The target is a bacterial DUF190 domain-containing protein, or possibly one domain of it, with this sequence: MVTAGPAKRLTIYVDEIDKVKGKTAYKAILDFLFKNDFSGATVFRGVAGYGGDSVVHRARILELSDNLPLKIAVVESAEKLDPIIPELLQLVGKGLIELSDSTILKASGKD

The binder is a nanobody (VHH), and its starting sequence is: QVQLVESGGGLVQAGGSLRLSCTASGRTSGIRYTAWFRQAPGKEREFLATVQLEYGYTYYMDSVKGRFTISRDKGKNTVYLQMDSLKPEDTAVYYCTAQRTGRGSKIYWGQGTQVTVSS

Modelled complex:
Amino acid sequence: MVTAGPAKRLTIYVDEIDKVKGKTAYKAILDFLFKNDFSGATVFRGVAGYGGDSVVHRARILELSDNLPLKIAVVESAEKLDPIIPELLQLVGKGLIELSDSTILKASGKD
Amino acid sequence: QVQLVESGGGLVQAGGSLRLSCTASGRTSGIRYTAWFRQAPGKEREFLATVQLEYGYTYYMDSVKGRFTISRDKGKNTVYLQMDSLKPEDTAVYYCTAQRTGRGSKIYWGQGTQVTVSS
């Protein structure tokens, strides 16, 4: 569970079918974040993009395997996130991972 | 429960070196990451460097990369921070942390050791 205050924003870009150690990369990254007790992570699917393979990938009508770019977004405390960066770097492989400073204003809404 | 004790802090002239130690005791099995943070007076606590204890992966913030080196003594439950080319702006209380993996895991903090770099 995260609390309000200083934090880090982690953003990871990989392609949908990228693999790491035989597993789909975005799934491996989500599993890793969950196992490290991150409060949440969201995967966004892009409609087009390009990266390390220098090929533009586009969503196409009626295509089932477009290999679209994915963005994984996480906001977490620096004390939890920063120390695990080196293992995250191994998981991202050929993708892009960036980190920026952030502030959590509200961590959870009680219903 | 894990206890962390930092040592090796002190006063040093600019350009000098210090080596900090962080020794863990108690229930240390399952610790996966050890890291160093510092806090200068009136400033937010700052992450510096980390080491992943199983495979030895390291990471350094740009402010200390090339000057600080984190290392560990396997089997001794000790992690070191070698600090070279010290600057007055490195003056701070230095903390080590330890972190397990798993849901509900805790982050353990040492009490800190003072490093003062005089010009």

Numbering runs sequentially along each chain, not by an antibody scheme. All structures and changes in binding here are predicted, not measured.

The site has two parts. One is a helical stretch of the target from Glu79 to Gln90, where acidic side chains surround the nonpolar Pro83, Ile84, Ile85 and Pro86. The nanobody meets it with CDR1 (Arg32, Tyr33, Ala35), CDR2 (Thr50, Gln52, Tyr57, Tyr59) and its framework (Phe37, Phe47, Trp109). The other is the end of a helix and the loop after it, target Phe34 to Phe38, held by CDR3, the binder loop that includes positions 99 to 107.

Each variant carries three replacements in the binder and is compared with the template, the best design so far.

The first variant changes tyrosine 59 to tryptophan, glycine 104 to methionine and serine 105 to valine. Checked in silico, it looks like a large downgrade. In the template, Tyr59 lies against target Ile85, Pro86 and Leu89, the Gly104 backbone hydrogen-bonds to target Asp37, and Ser105 grazes that aspartate. All three side chains grow, but the variant has no reliable pose to show whether any fits badly.

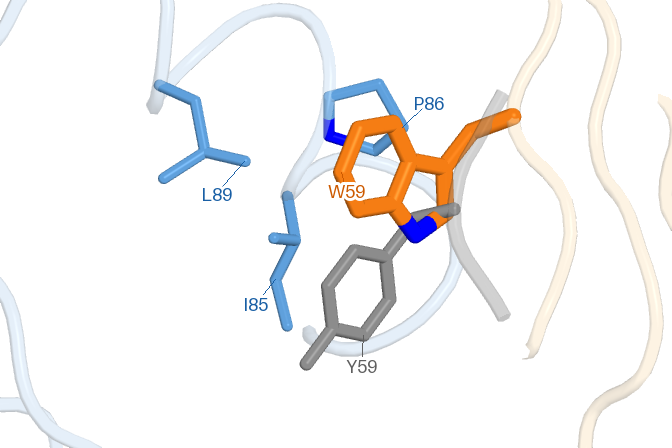
Tyrosine 59 to tryptophan beside target Ile85, Pro86 and Leu89, with the old side chain gray, the new one orange and the target's residues blue, as in every close-up. Only one of the repeated predictions is pictured each time, with dashes for its possible hydrogen bonds; a bond that most other predictions lack is treated as absent in the text.

The variant with tyrosine 33 to phenylalanine, tyrosine 57 to glycine and glycine 102 to lysine behaves in the model as a badly compromised binder. No convincing complex forms. Position 33 gives up the hydroxyl that can bond to target Glu87, and position 57 the ring covering target Pro86 and Gln90. Lysine also brings a positive charge near target Lys35, the backbone partner of Gly102.

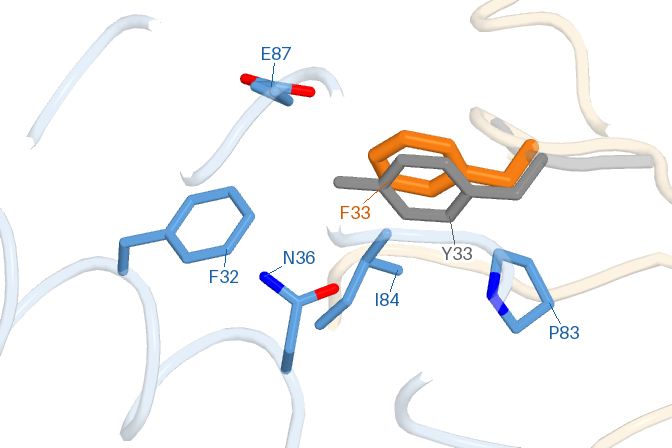
Tyrosine 33 to phenylalanine near target Pro83, Ile84 and Glu87.

If we change threonine 58 to aspartate, tyrosine 59 to phenylalanine and glycine 102 to tyrosine, predicted binding falls sharply. The pose becomes uncertain. Thr58 only brushes target Pro86, and phenylalanine keeps the ring at 59, so suspicion falls on 102. Glycine allows backbone angles that other residues resist, and its hydrogen bond to target Lys35 may depend on them.

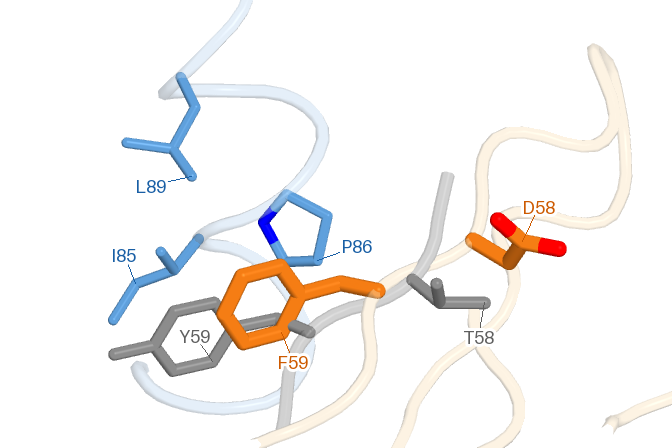
Tyrosine 59 to phenylalanine and threonine 58 to aspartate, with target Ile85, Pro86 and Leu89.

Next come threonine 50 to aspartate, glycine 102 to isoleucine and arginine 103 to tyrosine. Computationally, this is a major step down, with no dependable pose. Arg103 forms a salt bridge with target Asp37 and hydrogen-bonds to the backbone of target Phe34 and Phe38, a combination tyrosine cannot supply. Aspartate at 50 would also put a charge against target Pro83 and Pro86, where threonine fits.

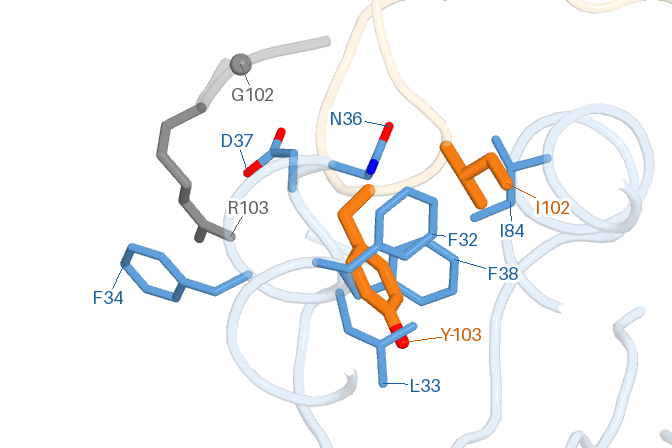
Arginine 103 to tyrosine and glycine 102 to isoleucine, overlaid on the template pose near target Phe34, Asp37 and Phe38.

Glycine 104 to isoleucine, serine 105 to glycine and isoleucine 107 to leucine give a severely weakened binder in the prediction. The model cannot place it with confidence. A branched residue at 104 may disturb the backbone bond to target Asp37, while leucine reshapes the side chain that rests on target Glu79 and Lys80.

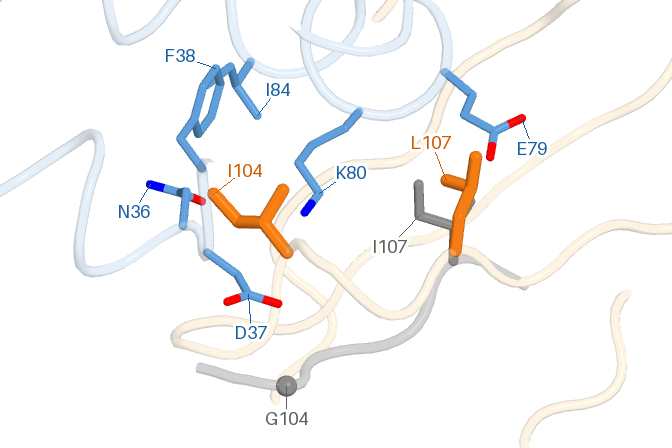
Glycine 104 to isoleucine and isoleucine 107 to leucine, overlaid on the template pose near target Asp37, Glu79 and Lys80.

With tyrosine 59 to tryptophan, glutamine 99 to arginine and serine 105 to valine, predicted binding goes up. The larger ring at 59 keeps target Ile85 and Pro86, leaves Leu89, and reaches target Asp82 and Leu99. Where binder Gln99 touched target Lys80, Arg99 lies against target Asn36 and hydrogen-bonds to its backbone. Val105 still only skims target Asp37. In the framework, Phe37 trades target Pro83 for Ala78, and Glu44 picks up target Pro6.

Trp59 and Val105 also appear in the first variant, so the different outcome comes from adding Arg99, retaining Gly104, or both. All three replacements are carried into the new template.

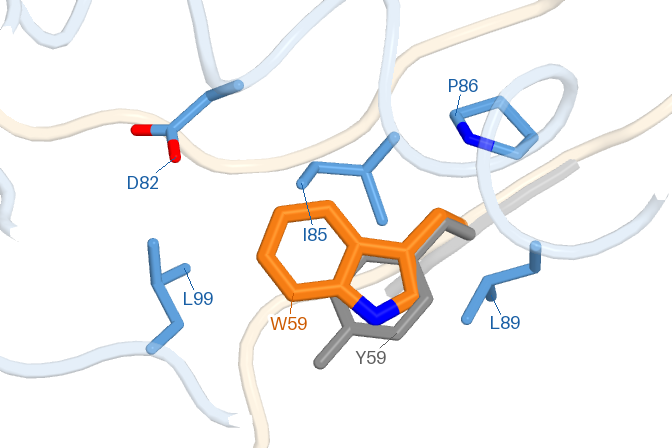
Tyrosine 59 to tryptophan among target Asp82, Ile85, Pro86, Leu89 and Leu99.

We now check tyrosine 33 to phenylalanine, glycine 102 to proline and arginine 103 to glutamate in silico, and see a steep downgrade. No trustworthy pose remains. Proline restricts the backbone that bonds to target Lys35, and glutamate puts a negative charge where arginine paired with target Asp37. Either could unseat CDR3, whatever the cost of losing the Tyr33 hydroxyl.

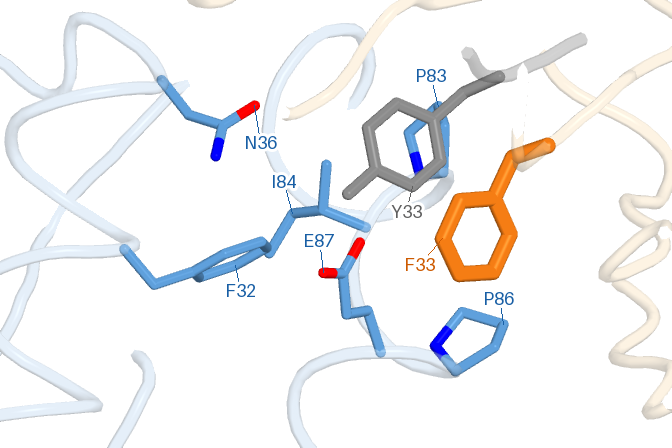
Tyrosine 33 to phenylalanine, with target Pro83, Ile84, Pro86 and Glu87.

The variant with tyrosine 33 to phenylalanine, arginine 100 to lysine and glycine 104 to methionine behaves as an improved binder in the model. The pose shifts. Phe33 touches target Glu87, without tyrosine's hydrogen bond or its contacts with Pro83 and Ile84. Position 100 has no lasting contact before or after. Met104 exchanges glycine's backbone bond for packing against target Phe34, Lys35 and Asp37, a surface that plausibly suits a long, flexible, nonpolar side chain.

The framework resettles too: Phe37 moves from target Ala78 and Glu79 to Pro83, Phe47 joins it there, and Arg45 reaches target Glu79. In CDR1, Ala35 leaves Pro83. No single replacement can take the credit, and all three pass into the template. Notice that Phe33 and Met104 have each appeared in a poorly ranked variant, so the surrounding sequence matters.

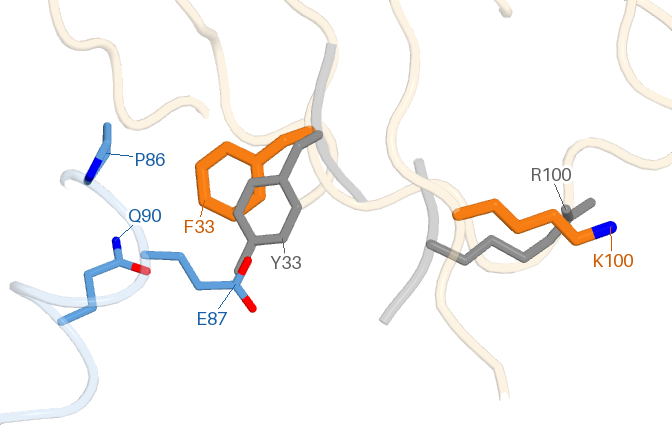
Tyrosine 33 to phenylalanine and arginine 100 to lysine, with the old binder overlaid on the new pose near target Pro86, Glu87 and Gln90.

Apply phenylalanine 33 to methionine, arginine 99 to tyrosine and methionine 104 to asparagine, and binding is expected to drop steeply. The model finds no settled arrangement. The ring against target Glu87 is gone, as is the arginine bonded to target Asn36, and asparagine is probably too short and polar to cover target Phe34 and Lys35.

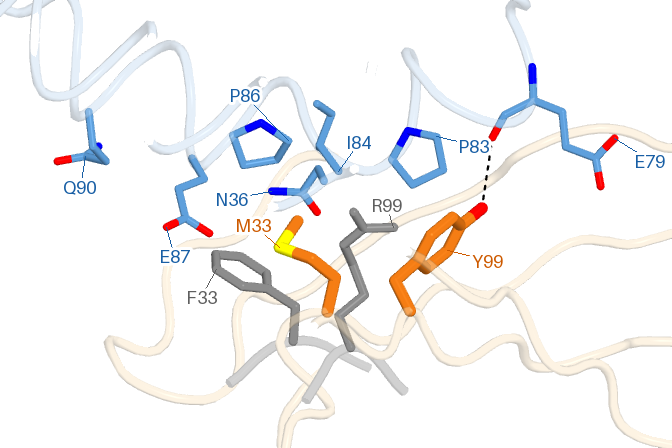
Phenylalanine 33 to methionine and arginine 99 to tyrosine, with target Asn36, Pro83 and Glu87.

Tryptophan 59 to valine, arginine 99 to methionine and methionine 104 to leucine look much worse in silico. All three new side chains are hydrophobic, yet no clear pose emerges. Valine offers far less surface to target Ile85 and Pro86, and the methionine side chain cannot donate a hydrogen bond to target Asn36.

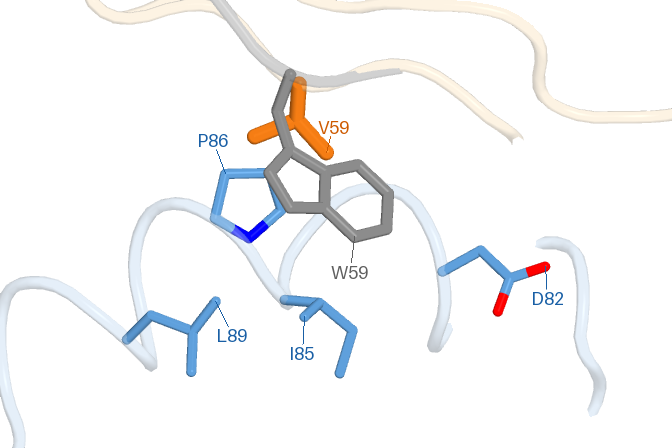
Tryptophan 59 to valine, overlaid on the template pose by target Asp82, Ile85, Pro86 and Leu89.

A variant carrying phenylalanine 33 to leucine, tyrosine 57 to glycine and arginine 99 to glycine is modelled as heavily compromised. Its placement is unresolved. It strips away the rings facing target Glu87 and Pro86 along with the side chain reaching target Asn36, which likely loosens both parts of the site.

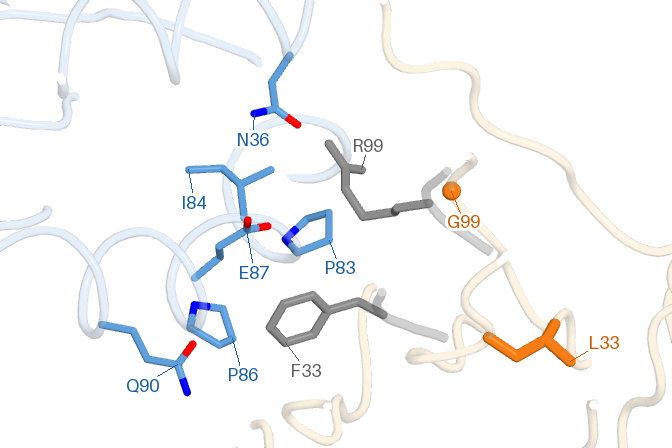
Phenylalanine 33 to leucine and arginine 99 to glycine, overlaid on the template pose near target Asn36, Pro86 and Glu87.

If arginine 32 to valine, arginine 99 to valine and methionine 104 to isoleucine are applied, computed binding goes far down. No firm pose is found. Valine can make neither the salt bridge from 32 to target Glu87 nor the side-chain bond from 99 to target Asn36, and losing two positive charges may hurt beside so acidic a surface.

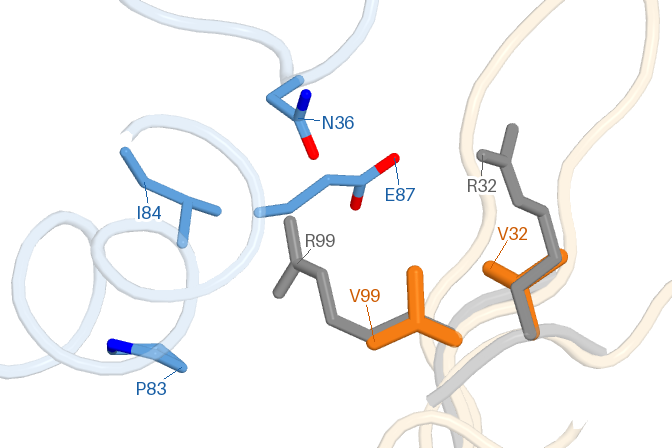
Arginine 99 to valine and arginine 32 to valine, overlaid on the template pose near target Asn36 and Glu87.

Tested in silico, tyrosine 57 to tryptophan, arginine 99 to lysine and valine 105 to alanine amount to a large downgrade. The binding geometry is uncertain. In the current template, Val105 bonds backbone to backbone with target Lys35 and nestles against Lys35 and Asn36, and alanine would cover less of them. Lysine keeps the charge at 99 but lacks arginine's reach and broad hydrogen-bonding group.

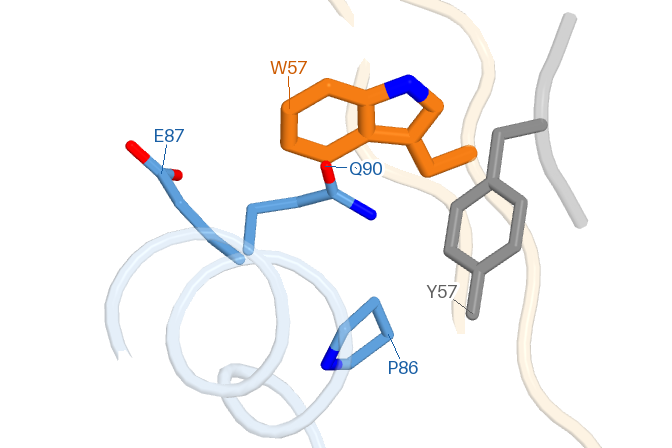
Tyrosine 57 to tryptophan beside target Pro86, Glu87 and Gln90.

Phenylalanine 33 to lysine, threonine 50 to isoleucine and arginine 99 to proline yield a much poorer predicted binder. Lysine might seem a good partner for target Glu87, but there is no credible pose in which to see such a pairing. Proline cannot supply the bond to target Asn36, and isoleucine may crowd target Pro86.

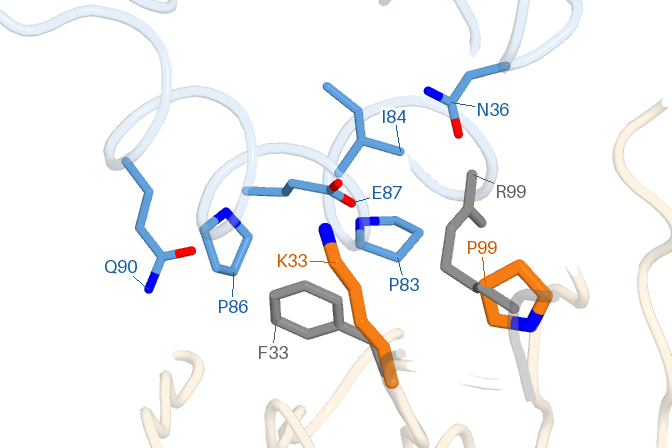
Phenylalanine 33 to lysine and arginine 99 to proline, overlaid on the template pose near target Asn36, Pro86 and Glu87.

With arginine 32 to tyrosine, threonine 50 to methionine and tyrosine 57 to arginine, modelled binding declines greatly. Here the pose dissolves although CDR3 is untouched. The charge that pairs with target Glu87 is removed and two of the side chains around target Pro86 are lengthened, which suggests that the grip on this helix matters in its own right.

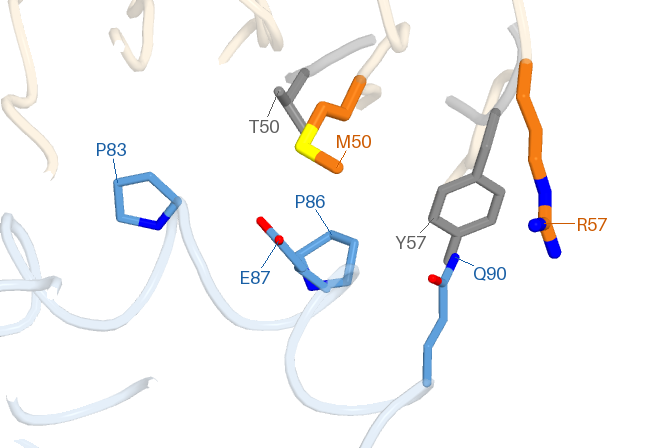
Threonine 50 to methionine and tyrosine 57 to arginine, with target Pro83, Pro86, Glu87 and Gln90.

The computed check of tryptophan 59 to lysine, arginine 99 to phenylalanine and methionine 104 to glutamate shows a severe downgrade. No well-defined complex results. Lysine is a poor stand-in for a ring over target Ile85 and Pro86, phenylalanine offers target Asn36 no side-chain hydrogen bond, and glutamate may be repelled by target Asp37.

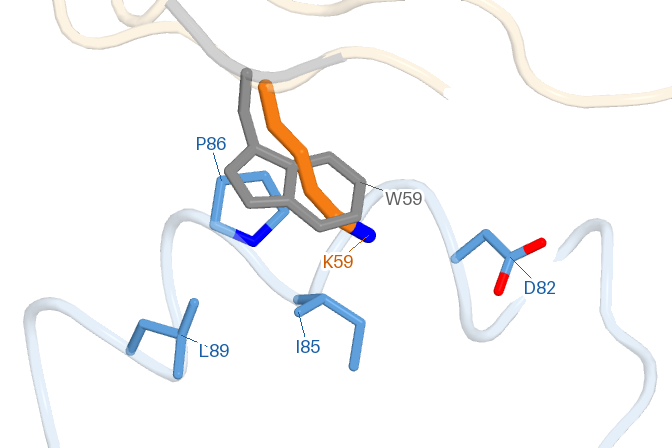
Tryptophan 59 to lysine, overlaid on the template pose by target Asp82, Ile85, Pro86 and Leu89.

The variant with phenylalanine 33 to tyrosine, tyrosine 57 to arginine and arginine 103 to glycine behaves as a greatly weakened binder in the prediction. This one keeps a pose. Tyr33 touches target Glu87 without regaining its hydrogen bond, and Arg57 keeps target Gln90 but uncovers Pro86. Position 103, already marginal in this template, grazes target Lys35 either way. Binder Arg99 takes over the Glu87 salt bridge from Arg32, and Gln52 loses its hydrogen bond to target Gln90. These losses along the helix may account for the drop.

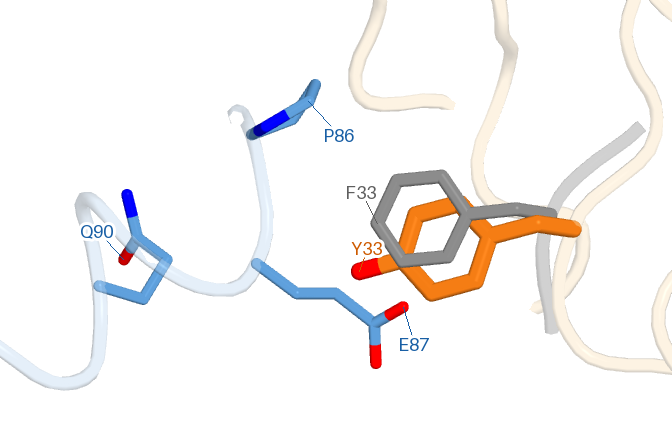
Phenylalanine 33 to tyrosine beside target Pro86, Glu87 and Gln90.

If the replacements are tyrosine 57 to tryptophan, arginine 99 to lysine and valine 105 to methionine, expected binding goes down by a wide margin. The pose is again unreliable. With alanine at 105 the same pair fares just as poorly, so either Trp57 and Lys99 cause trouble, or the contact with target Lys35 and Asn36 needs something of valine's size.

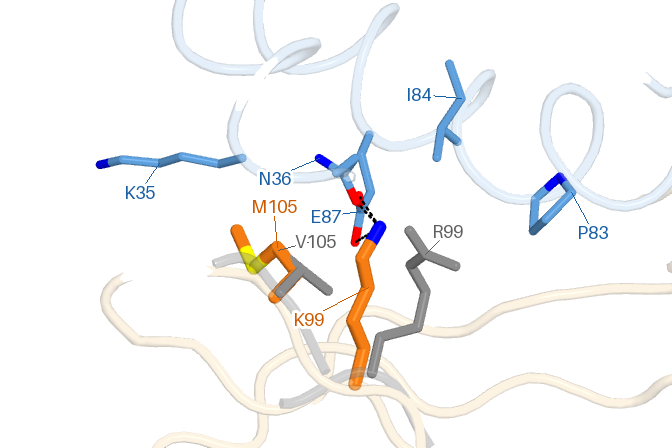
Valine 105 to methionine and arginine 99 to lysine, with target Lys35, Asn36 and Glu87.

Checked in silico, tyrosine 57 to tryptophan, tryptophan 59 to tyrosine and lysine 106 to glutamate look like a large step backward. The pose survives, and Trp57 covers target Pro86 and Gln90 as tyrosine did, so Trp57 need not prevent docking. Tyr59 keeps target Pro86 but loses Ile85, Gln52 loses its bond to target Gln90, and Met104 leaves target Asp37. Position 106 makes no stable contact in either form, though its charge reversal may disfavor an acidic site.

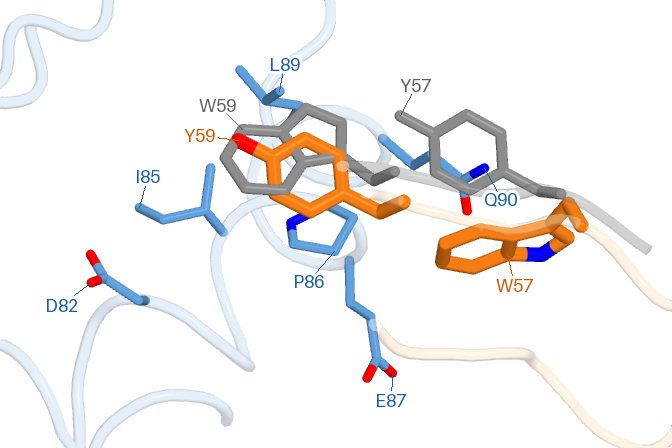
Tryptophan 59 to tyrosine and tyrosine 57 to tryptophan, with target Ile85, Pro86 and Gln90.

The best design overall is the template carrying Phe33, Trp59, Arg99, Lys100, Met104 and Val105. It is predicted to bind far better than the start, with moderate confidence in its interface. Its sequence is: QVQLVESGGGLVQAGGSLRLSCTASGRTSGIRFTAWFRQAPGKEREFLATVQLEYGYTWYMDSVKGRFTISRDKGKNTVYLQMDSLKPEDTAVYYCTARKTGRMVKIYWGQGTQVTVSS

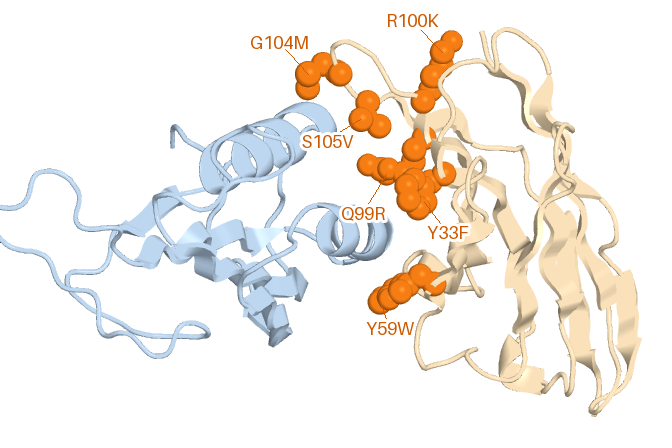
The whole final complex, target pale blue and binder pale orange, with side chains that differ from the start as orange spheres.

What does this target want? Since replacements always come in threes, each preference is an inference. The predictions favor aromatic cover on the helical stretch: binder Trp59 over target Ile85 and Pro86, Tyr57 over Pro86 and Gln90, Phe33 against Glu87, and framework Phe37 and Phe47 at Pro83. A small Thr50 fits beside target Pro86. Around these, they favor binder Arg32 and Arg45 pairing with target Glu87 and Glu79, and Gln52 bonding to target Gln90.

In CDR3, they favor Arg99 for a hydrogen bond to target Asn36, a flexible nonpolar Met104 across target Phe34, Lys35 and Asp37, and a compact Val105 whose backbone pairs with Lys35. They count against variants that shrink or remove the binder's rings, replace Arg32, Arg99 or Gly102, enlarge position 50, or add negative charge near this acidic site.